# Redesigning an antibody interface with a DUF6841 protein

The starting design is an antibody Fv that sits across helices and strands of a DUF6841 domain-containing protein from Chloroflexota. All structures and binding outcomes here are computed predictions, and none comes from an experiment.

Target, possibly one domain of the protein: MNRAQIQAFLERYGQALSTGDLPAIAASWAIPALVLSETGAMAVSTAIQVESFFSQAVTWYHEQGIVATQPQLEQVTPLGERLAAVDVHWASLDKSGVEQASERAHYILHQGDDGQPRIQVALTRTA

Starting design: VH: QVQLQESGAELMKPGASVKLSCKTSGYFSARSLIEWLKQRPGHGLEWVGEISPHRKIKKYNEKFKGRATFTADTSSNMAYMQLSSLTTEDSAIYYCARIDIGQILSDHYWGQGTSVTVSS VL: DIVMTQSPSSLSVSAGEKVTLSCKSSQSLSYKKYKVNYLAWYQQKPGQAPKLLIYGASIRSSGVPDRFTGSGSGTDFTLTISSVQAEDLAVYYCQNQGPSSKTFGAGTKLELK

Modelled complex:
Amino acid sequence: MNRAQIQAFLERYGQALSTGDLPAIAASWAIPALVLSETGAMAVSTAIQVESFFSQAVTWYHEQGIVATQPQLEQVTPLGERLAAVDVHWASLDKSGVEQASERAHYILHQGDDGQPRIQVALTRTA
Amino acid sequence: QVQLQESGAELMKPGASVKLSCKTSGYFSARSLIEWLKQRPGHGLEWVGEISPHRKIKKYNEKFKGRATFTADTSSNMAYMQLSSLTTEDSAIYYCARIDIGQILSDHYWGQGTSVTVSS
Amino acid sequence: DIVMTQSPSSLSVSAGEKVTLSCKSSQSLSYKKYKVNYLAWYQQKPGQAPKLLIYGASIRSSGVPDRFTGSGSGTDFTLTISSVQAEDLAVYYCQNQGPSSKTFGAGTKLELK
């Protein structure tokens, strides 16, 4: 799995976030998956569960007038031929192109047998 | 971890106004919301409304619109709720809560509540 | 405003019992394009602030034991506690978390015998 494939994945994922396409967001996850924070771990066992996680963010985007969620790929650390650790800065932009919010994300991506990268582990920071 | 520090108990007369404060230990982010809740004994929880401190977007429960006013000072990490034209029905515990909206998970932080008593 | 109706108003059970709490909304809480339900459950122990247990009708918040299960869709929702423990003594509130209204039900008080 190379940097170009990771970049293309992040751009598709960002488009799904921007449009609130919850099924497309869920399709970007490898299930079962894991969400880690400093307070614990949460298993992700179904696509519907992913859709429910992102519904609050999608609602917030619509209320704030966010039309674009753009990835800035900062670091790729290969962990094997099908695994990579990825650091991303997400910018949320309004229709005038003004950044209304940002969020740093850290993923472990796994490339499936179909050649597509998916989120296997997400590390979240909320502060 | 974000901590919330709310103002102290208030004893008020009918017709007065009260201003409650909520200080957070961390800066508000662009994703932060402050929620205000009311809890009367025997009546459960009631959503008063919310403010987005950076966006200055406010939403009010219709029951409180015109009487409740939300403000925030991002430089001091303070949020405020002013409630005017108090009646004995306003006697309650009022909570502030901070919600930091994330893409995947949101964090929720709760104050311990501020008691407001309105009596003649 | 969307009215949230909870039943029963109170429930007295023995430790280890399975309990089921009901919440009904006056309007569908499903987001119309997707079958995601904007329904939350909160737990409030005596003398404490409320804590989020469940969001999206069925997603456990971080640190919530798996004996708590949320289910339902549209207007009818259920919180199930598979084996009640002493620490579960609380009032349980459902909440509409939709974009325009965030109303709570009146609560269900859970007590141990």
């Amino acid at each position: 799995m190379n940097r170009a494939q990771i970049q293309a994945f992040l751009e598709r994922y960002g488009q799904a976030l921007s449009t609130g396409d919850l099924p497309a967001i869920a399709a970007s996850w490898a299930i079962p998956a894991l969400v880690l924070s400093e307070t614990g771990a949460m298993a992700v066992s179904t696509a519907i569960q992913v859709e429910s996680f992102f519904s609050q963010a999608v609602t917030w985007y619509h209320e704030q007038g966010i039309v674009a969620t753009q990835p800035q790929l900062e670091q790729v650390t290969p962990l094997g031929e099908r695994l990579a650790a990825v650091d991303v800065h997400w910018a949320s932009l309004d229709k005038s192109g003004v950044e209304q919010a940002s969020e740093r994300a850290h993923y472990i991506l796994h490339q499936g047998d179909d050649g597509q990268p998916r989120i296997q582990v997400a590390l979240t920071r909320t502060a | 971890q974000v901590q919330l520090q709310e103002s102290g108990a208030e004893l008020m007369k009918p017709g007065a106004s009260v201003k409650l404060s909520c200080k957070t230990s961390g800066y508000f982010s662009a994703r932060s919301l402050i929620e205000w809740l009311k809890q009367r004994p025997g009546h459960g929880l009631e959503w008063v409304g919310e403010i987005s401190p950076h966006r200055k977007i406010k939403k009010y429960n219709e029951k409180f619109k015109g009487r409740a006013t939300f403000t925030a000072d991002t430089s001091s990490n303070m949020a405020y709720m002013q409630l005017s034209s108090l009646t004995t029905e306003d006697s309650a515990i009022y909570y502030c809560a901070r919600i930091d909206i994330g893409q995947i998970l949101s964090d929720h932080y709760w104050g311990q509540g501020t008691s407001v008593t309105v009596s003649s | 405003d969307i009215v949230m109706t909870q039943s029963p108003s109170s429930l007295s059970v023995s430790a280890g019992e399975k309990v089921t709490l009901s919440c009904k909304s006056s309007q569908s809480l499903s987001y119309k394009k997707y079958k995601v339900n904007y329904l939350a459950w909160y737990q409030q122990k005596p003398g404490q602030a409320p804590k989020l247990l469940i969001y999206g009708a069925s997603i456990r918040s971080s640190g919530v034991p798996d004996r708590f299960t949320g289910s339902g869709s549209g207007t009818d929702f259920t919180l199930t506690i598979s084996s009640v423990q002493a620490e579960d003594l609380a009032v349980y509130y459902c909440q509409n978390q939709g974009p325009s209204s965030k109303t709570f039900g009146a609560g269900t008080k859970l007590e141990l015998k």

Numbering is sequential along each chain, and antibody residues are labelled heavy or light.

In CDR-H3, heavy Ile104 and Leu105 lie against a hydrophobic target patch that includes Trp29, Val35, Met42, Phe53 and Phe54. Heavy Arg31 and Lys59 form salt bridges with target Glu103 and Glu63, respectively, while heavy Arg55 hydrogen-bonds to target Gln64 and Gln100. The light chain meets the target around Leu22 and along the helix carrying Ser52 to Thr59.

Each design adds one mutation to the baseline, the best design so far.

## 1. Tryptophan in place of heavy Ile101

Tryptophan here leaves predicted binding about the same. The isoleucine rests on target Gln56 and Trp60. The larger ring also reaches target Phe53 and Ala57, and its backbone hydrogen-bonds to target Tyr61. However, the pose shifts, and heavy Gln103 loses its backbone hydrogen bond to target Glu103, among other losses. These probably offset the gains, and the baseline stands.

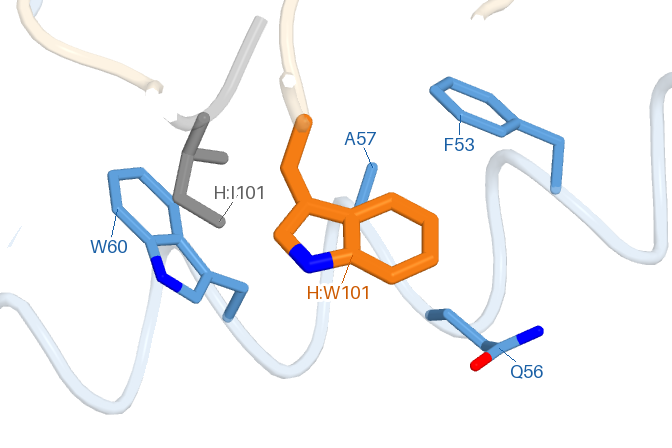
Tryptophan (orange) in place of heavy Ile101 (gray), with target Phe53, Gln56, Ala57 and Trp60 (blue). Dashes in these pictures mark polar contacts in a single prediction; a bond that most other predictions lack is treated as absent in the text.

## 2. Glutamate in place of light Val36

Glutamate is predicted to weaken binding greatly. The valine sits against target Ser55, whereas the mutant has no reliable pose. A carboxylate may be costly to bury against this helix, especially near target Glu51. Valine stays.

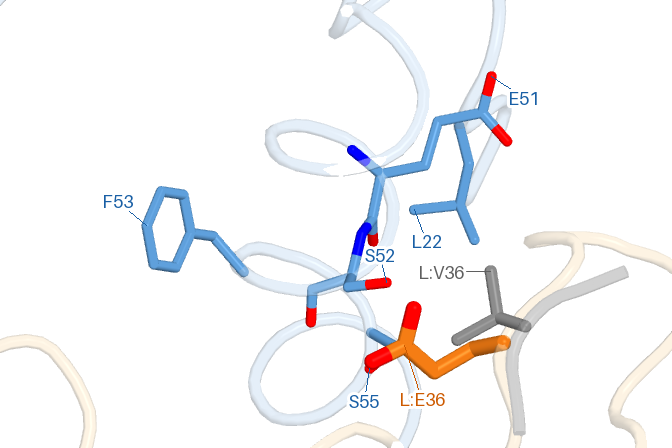
Glutamate in place of light Val36, laid onto the baseline pose, with target Glu51, Ser52 and Ser55.

## 3. Glutamate in place of heavy Ile57

This mutation is predicted to be tolerated, with no gain. Both side chains only graze target Gln64. An unfavorable approach between heavy Glu50 and target Glu63 disappears, but heavy Arg55 loses some contact with target Gln64 and Gln100. The trade appears even, and isoleucine is kept.

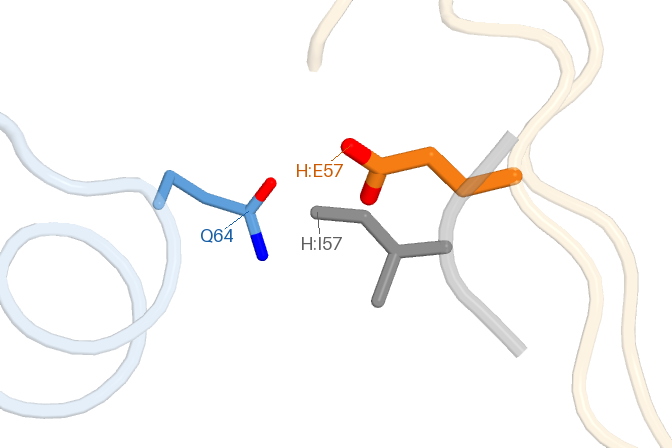
Glutamate in place of heavy Ile57, with target Gln64.

## 4. Glutamine in place of heavy Asp107

Computed binding hardly moves with glutamine. The aspartate leans on target Thr126, while glutamine only brushes target Arg125 and Thr126. Neither the charge nor the closer contact seems important, and the baseline is unchanged.

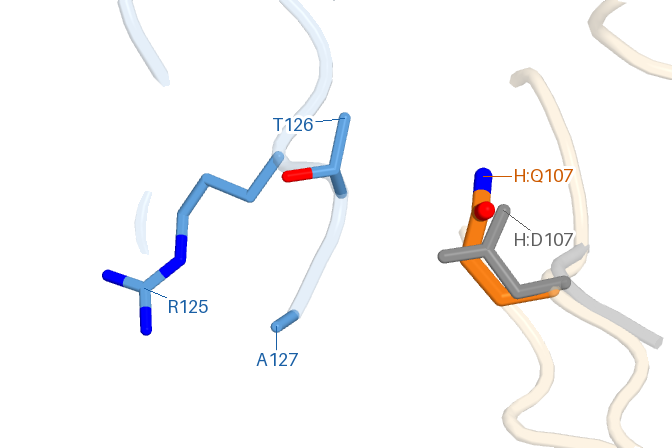
Glutamine in place of heavy Asp107, with target Arg125, Thr126 and Ala127.

## 5. Lysine in place of light Tyr34

With lysine, predicted binding is far weaker. The tyrosine covers target Gly20 and Leu22, and without it the antibody cannot be placed with confidence. A flexible, charged side chain is probably a poor substitute for a ring on this nonpolar surface. Tyrosine remains.

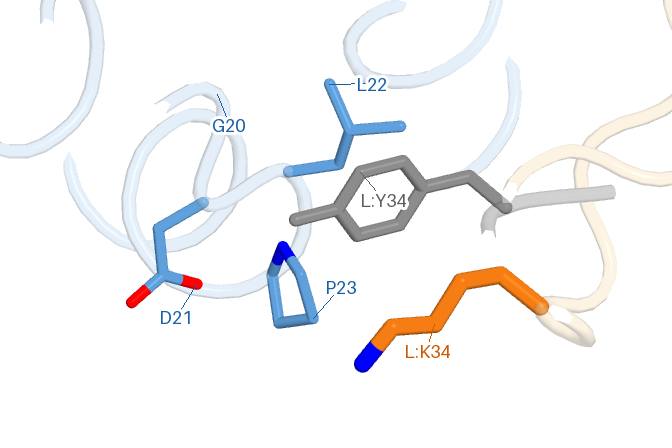
Lysine in place of light Tyr34, with target Gly20, Asp21, Leu22 and Pro23.

## 6. Methionine in place of heavy Ile104

Methionine is predicted to be severely damaging. The isoleucine nestles among target Trp29, Val35, Phe53, Phe54 and Thr124, but the mutant gives no trustworthy pose for comparison. Since both residues are hydrophobic, the pocket seems to select for isoleucine's compact, branched shape. The mutation is dropped.

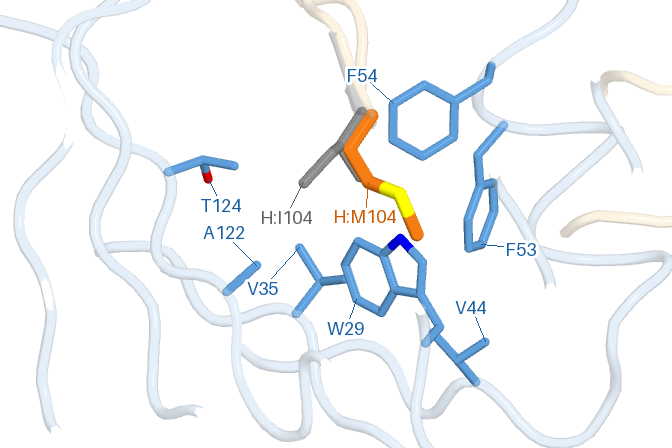
Methionine in place of heavy Ile104, with target Trp29, Val35, Phe53, Phe54 and Thr124.

## 7. Tryptophan in place of heavy Ile57

Computed binding goes down with this tryptophan. It presses on target Gln64, which isoleucine scarcely reaches. Some packing is gained elsewhere, but heavy Arg31 leaves target Trp60, and hydrogen bonds to target Gln100 and Glu103 are lost. Given that glutamate is tolerated here, bulk is the likely problem. The baseline stands.

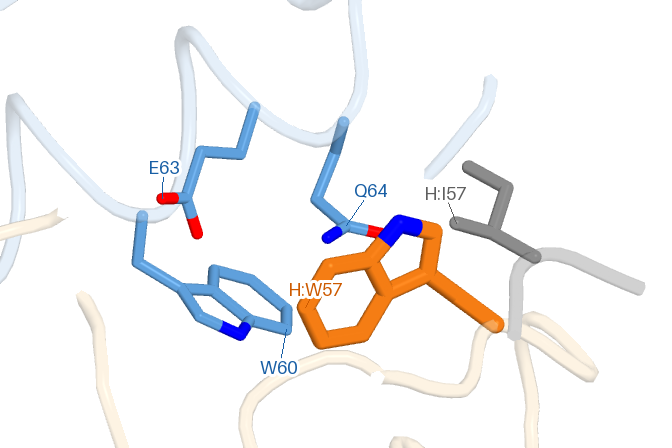
Tryptophan in place of heavy Ile57, with target Trp60, Glu63 and Gln64.

## 8. Phenylalanine in place of heavy Arg55

Phenylalanine is predicted to strengthen binding. Arginine's hydrogen bonds to target Gln64 and Gln100 give way to ring packing against target Trp60 and Gln64. Exposed hydrogen bonds compete with water, so covering the tryptophan may be worth more.

The pose also shifts, bringing heavy Ala30 to target Trp60 and Tyr61. Target Glu63 loses both its salt bridge with heavy Lys59 and its unfavorable closeness to heavy Glu50. This design becomes the baseline.

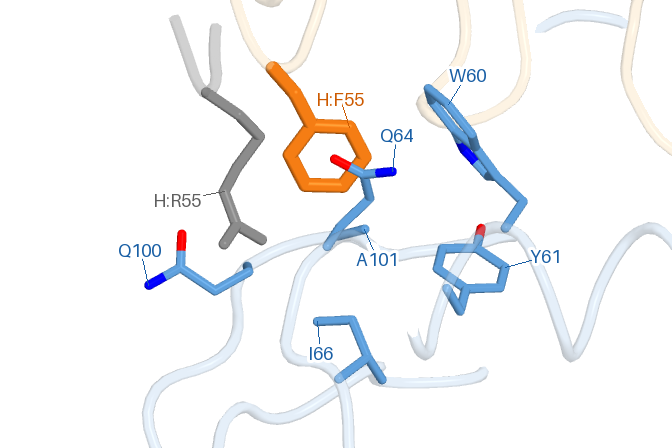
Phenylalanine in place of heavy Arg55, with target Trp60, Gln64 and Gln100.

## 9. Asparagine in place of heavy Arg31

Predicted binding is much weaker with asparagine. In the current baseline, the arginine lies against target Tyr61 and forms a salt bridge with target Glu103. Short, neutral asparagine hardly reaches either, and neighboring heavy Ala30 loses its hold on target Trp60 and Tyr61. Length and charge probably both matter, and arginine is retained.

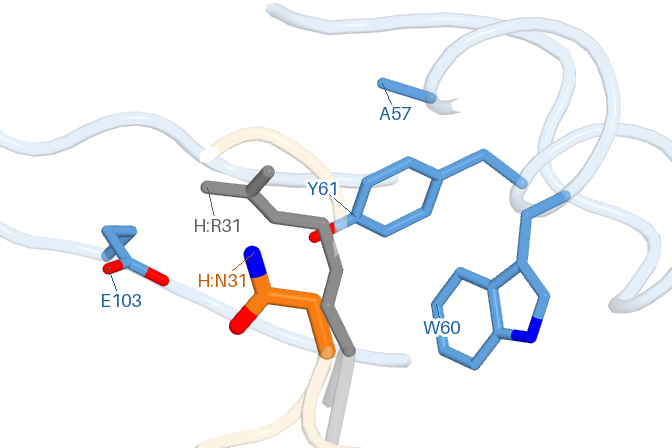
Asparagine in place of heavy Arg31, with target Trp60, Tyr61 and Glu103.

## 10. Proline in place of heavy Lys59

Proline is predicted to weaken binding. The lysine now only skims target Glu63, and proline makes no lasting target contact. So small a loss explains little; proline may instead strain the local backbone. Lysine stays.

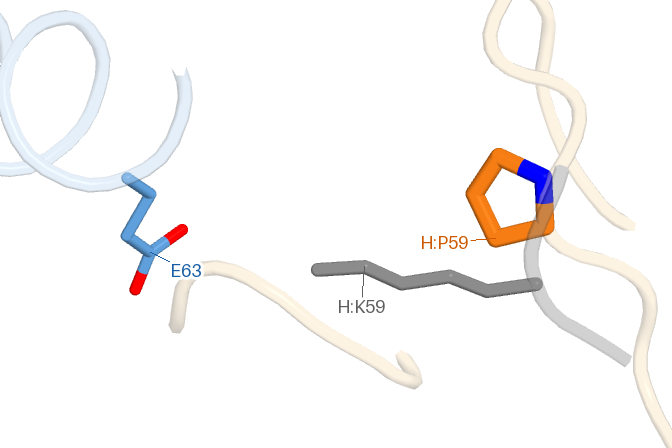
Proline in place of heavy Lys59, with target Glu63.

## 11. Threonine in place of heavy Ile57

Computed binding is essentially unchanged by threonine. Like isoleucine, it sits at the margin near target Gln64, and it also brushes target Trp60. The salt bridge between heavy Lys59 and target Glu63 returns without evident benefit. The mutation is not carried forward.

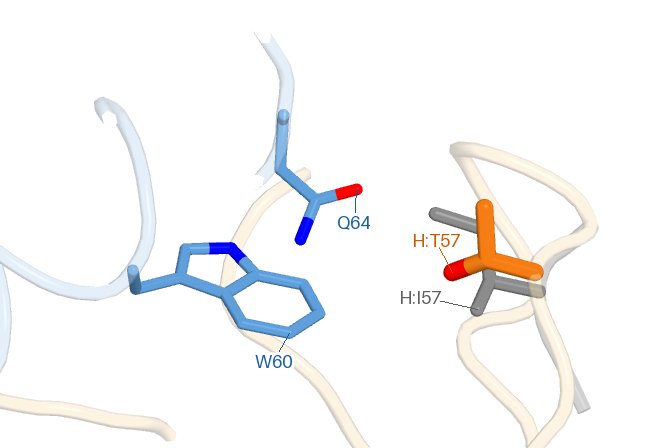
Threonine in place of heavy Ile57, with target Trp60 and Gln64.

## 12. Threonine in place of heavy Phe55

With threonine here, computed binding goes down. It hydrogen-bonds to target Gln64 but gives up phenylalanine's packing on target Trp60, and the pose shifts. Arginine and threonine both offer hydrogen bonds and both trail phenylalanine, suggesting that this site rewards aromatic packing. Phenylalanine is kept.

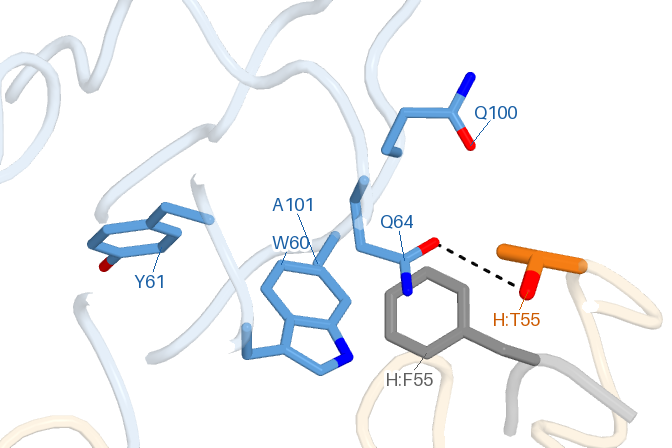
Threonine in place of heavy Phe55, with target Trp60, Gln64 and Gln100.

## 13. Lysine in place of heavy Gly102

Lysine is predicted to be advantageous. The glycine makes only glancing contact with target Phe53, Gln56 and Ala57, whereas lysine reaches out to hydrogen-bond with the backbone of target Arg125.

The pose moves as well: heavy His54 hydrogen-bonds to target Gln100, heavy Phe55 meets target Ile66, and heavy Ala30 returns to target Ala101. The gain may reflect this reseating as well as the lysine's own bond. This is the new baseline.

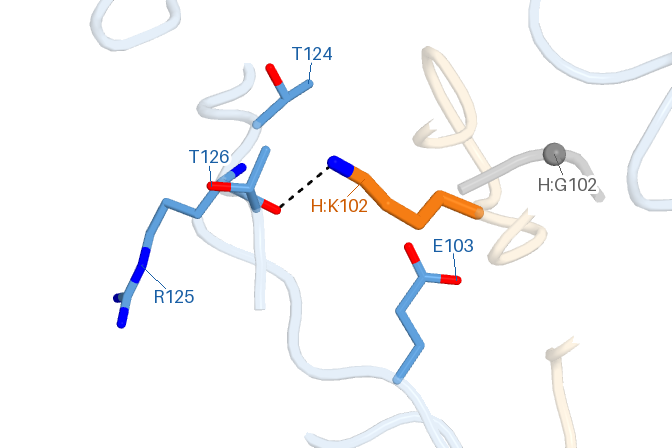
Lysine in place of heavy Gly102, with the old binder laid onto the new pose beside target Glu103, Thr124, Arg125 and Thr126.

## 14. Tyrosine in place of heavy Gln103

Predicted binding is stronger with tyrosine. The glutamine contacts target Phe54 and Glu103, bonding to the latter through its own backbone. Tyrosine preserves all of this, adds packing against target Leu17, Ala57, Tyr61 and Thr69, and hydrogen-bonds to that threonine. Its ring appears to fill a largely hydrophobic pocket that also offers a partner for the hydroxyl. The mutation is kept.

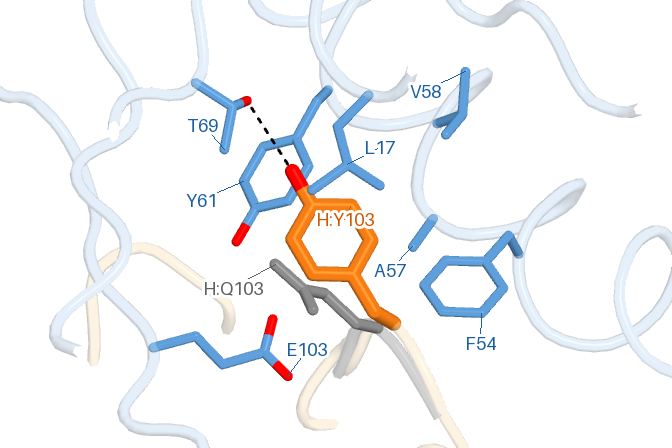
Tyrosine in place of heavy Gln103, with target Leu17, Phe54, Ala57, Tyr61, Thr69 and Glu103.

## The best design

The best design carries heavy Phe55, Lys102 and Tyr103, and its predicted binding is far stronger than that of the starting design.

Final design: VH: QVQLQESGAELMKPGASVKLSCKTSGYFSARSLIEWLKQRPGHGLEWVGEISPHFKIKKYNEKFKGRATFTADTSSNMAYMQLSSLTTEDSAIYYCARIDIKYILSDHYWGQGTSVTVSS VL: DIVMTQSPSSLSVSAGEKVTLSCKSSQSLSYKKYKVNYLAWYQQKPGQAPKLLIYGASIRSSGVPDRFTGSGSGTDFTLTISSVQAEDLAVYYCQNQGPSSKTFGAGTKLELK

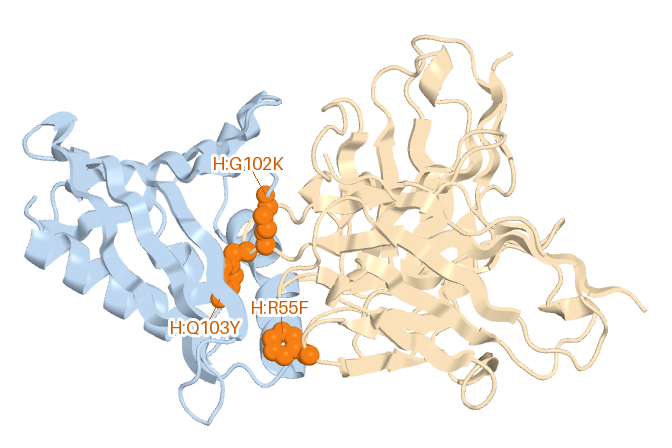
The final complex, with the target pale blue, the antibody pale orange and the mutated side chains as orange spheres.

## What this target wants from a binder

The predictions favor a closely fitted CDR-H3: branched isoleucine at heavy 104 in the hydrophobic pocket, tyrosine at heavy 103 reaching target Thr69, and a long hydrogen-bond donor such as lysine at heavy 102. Around that core, they favor an aromatic ring at heavy 55 against target Trp60, and arginine at heavy 31 beside target Tyr61 and Glu103, although its salt bridge is absent from the final model. The light chain is best left with its ring at position 34 and its small nonpolar residue at 36.

They argue against glutamate at light 36, lysine at light 34, methionine at heavy 104, short polar residues at heavy 31 or 55, great bulk at heavy 57 and proline at heavy 59. Heavy 101 and 107 tolerate the mutations tried, as heavy 57 does for moderately sized side chains. Extra contact alone does not ensure stronger predicted binding, so each gain must be weighed against what it displaces elsewhere in the interface.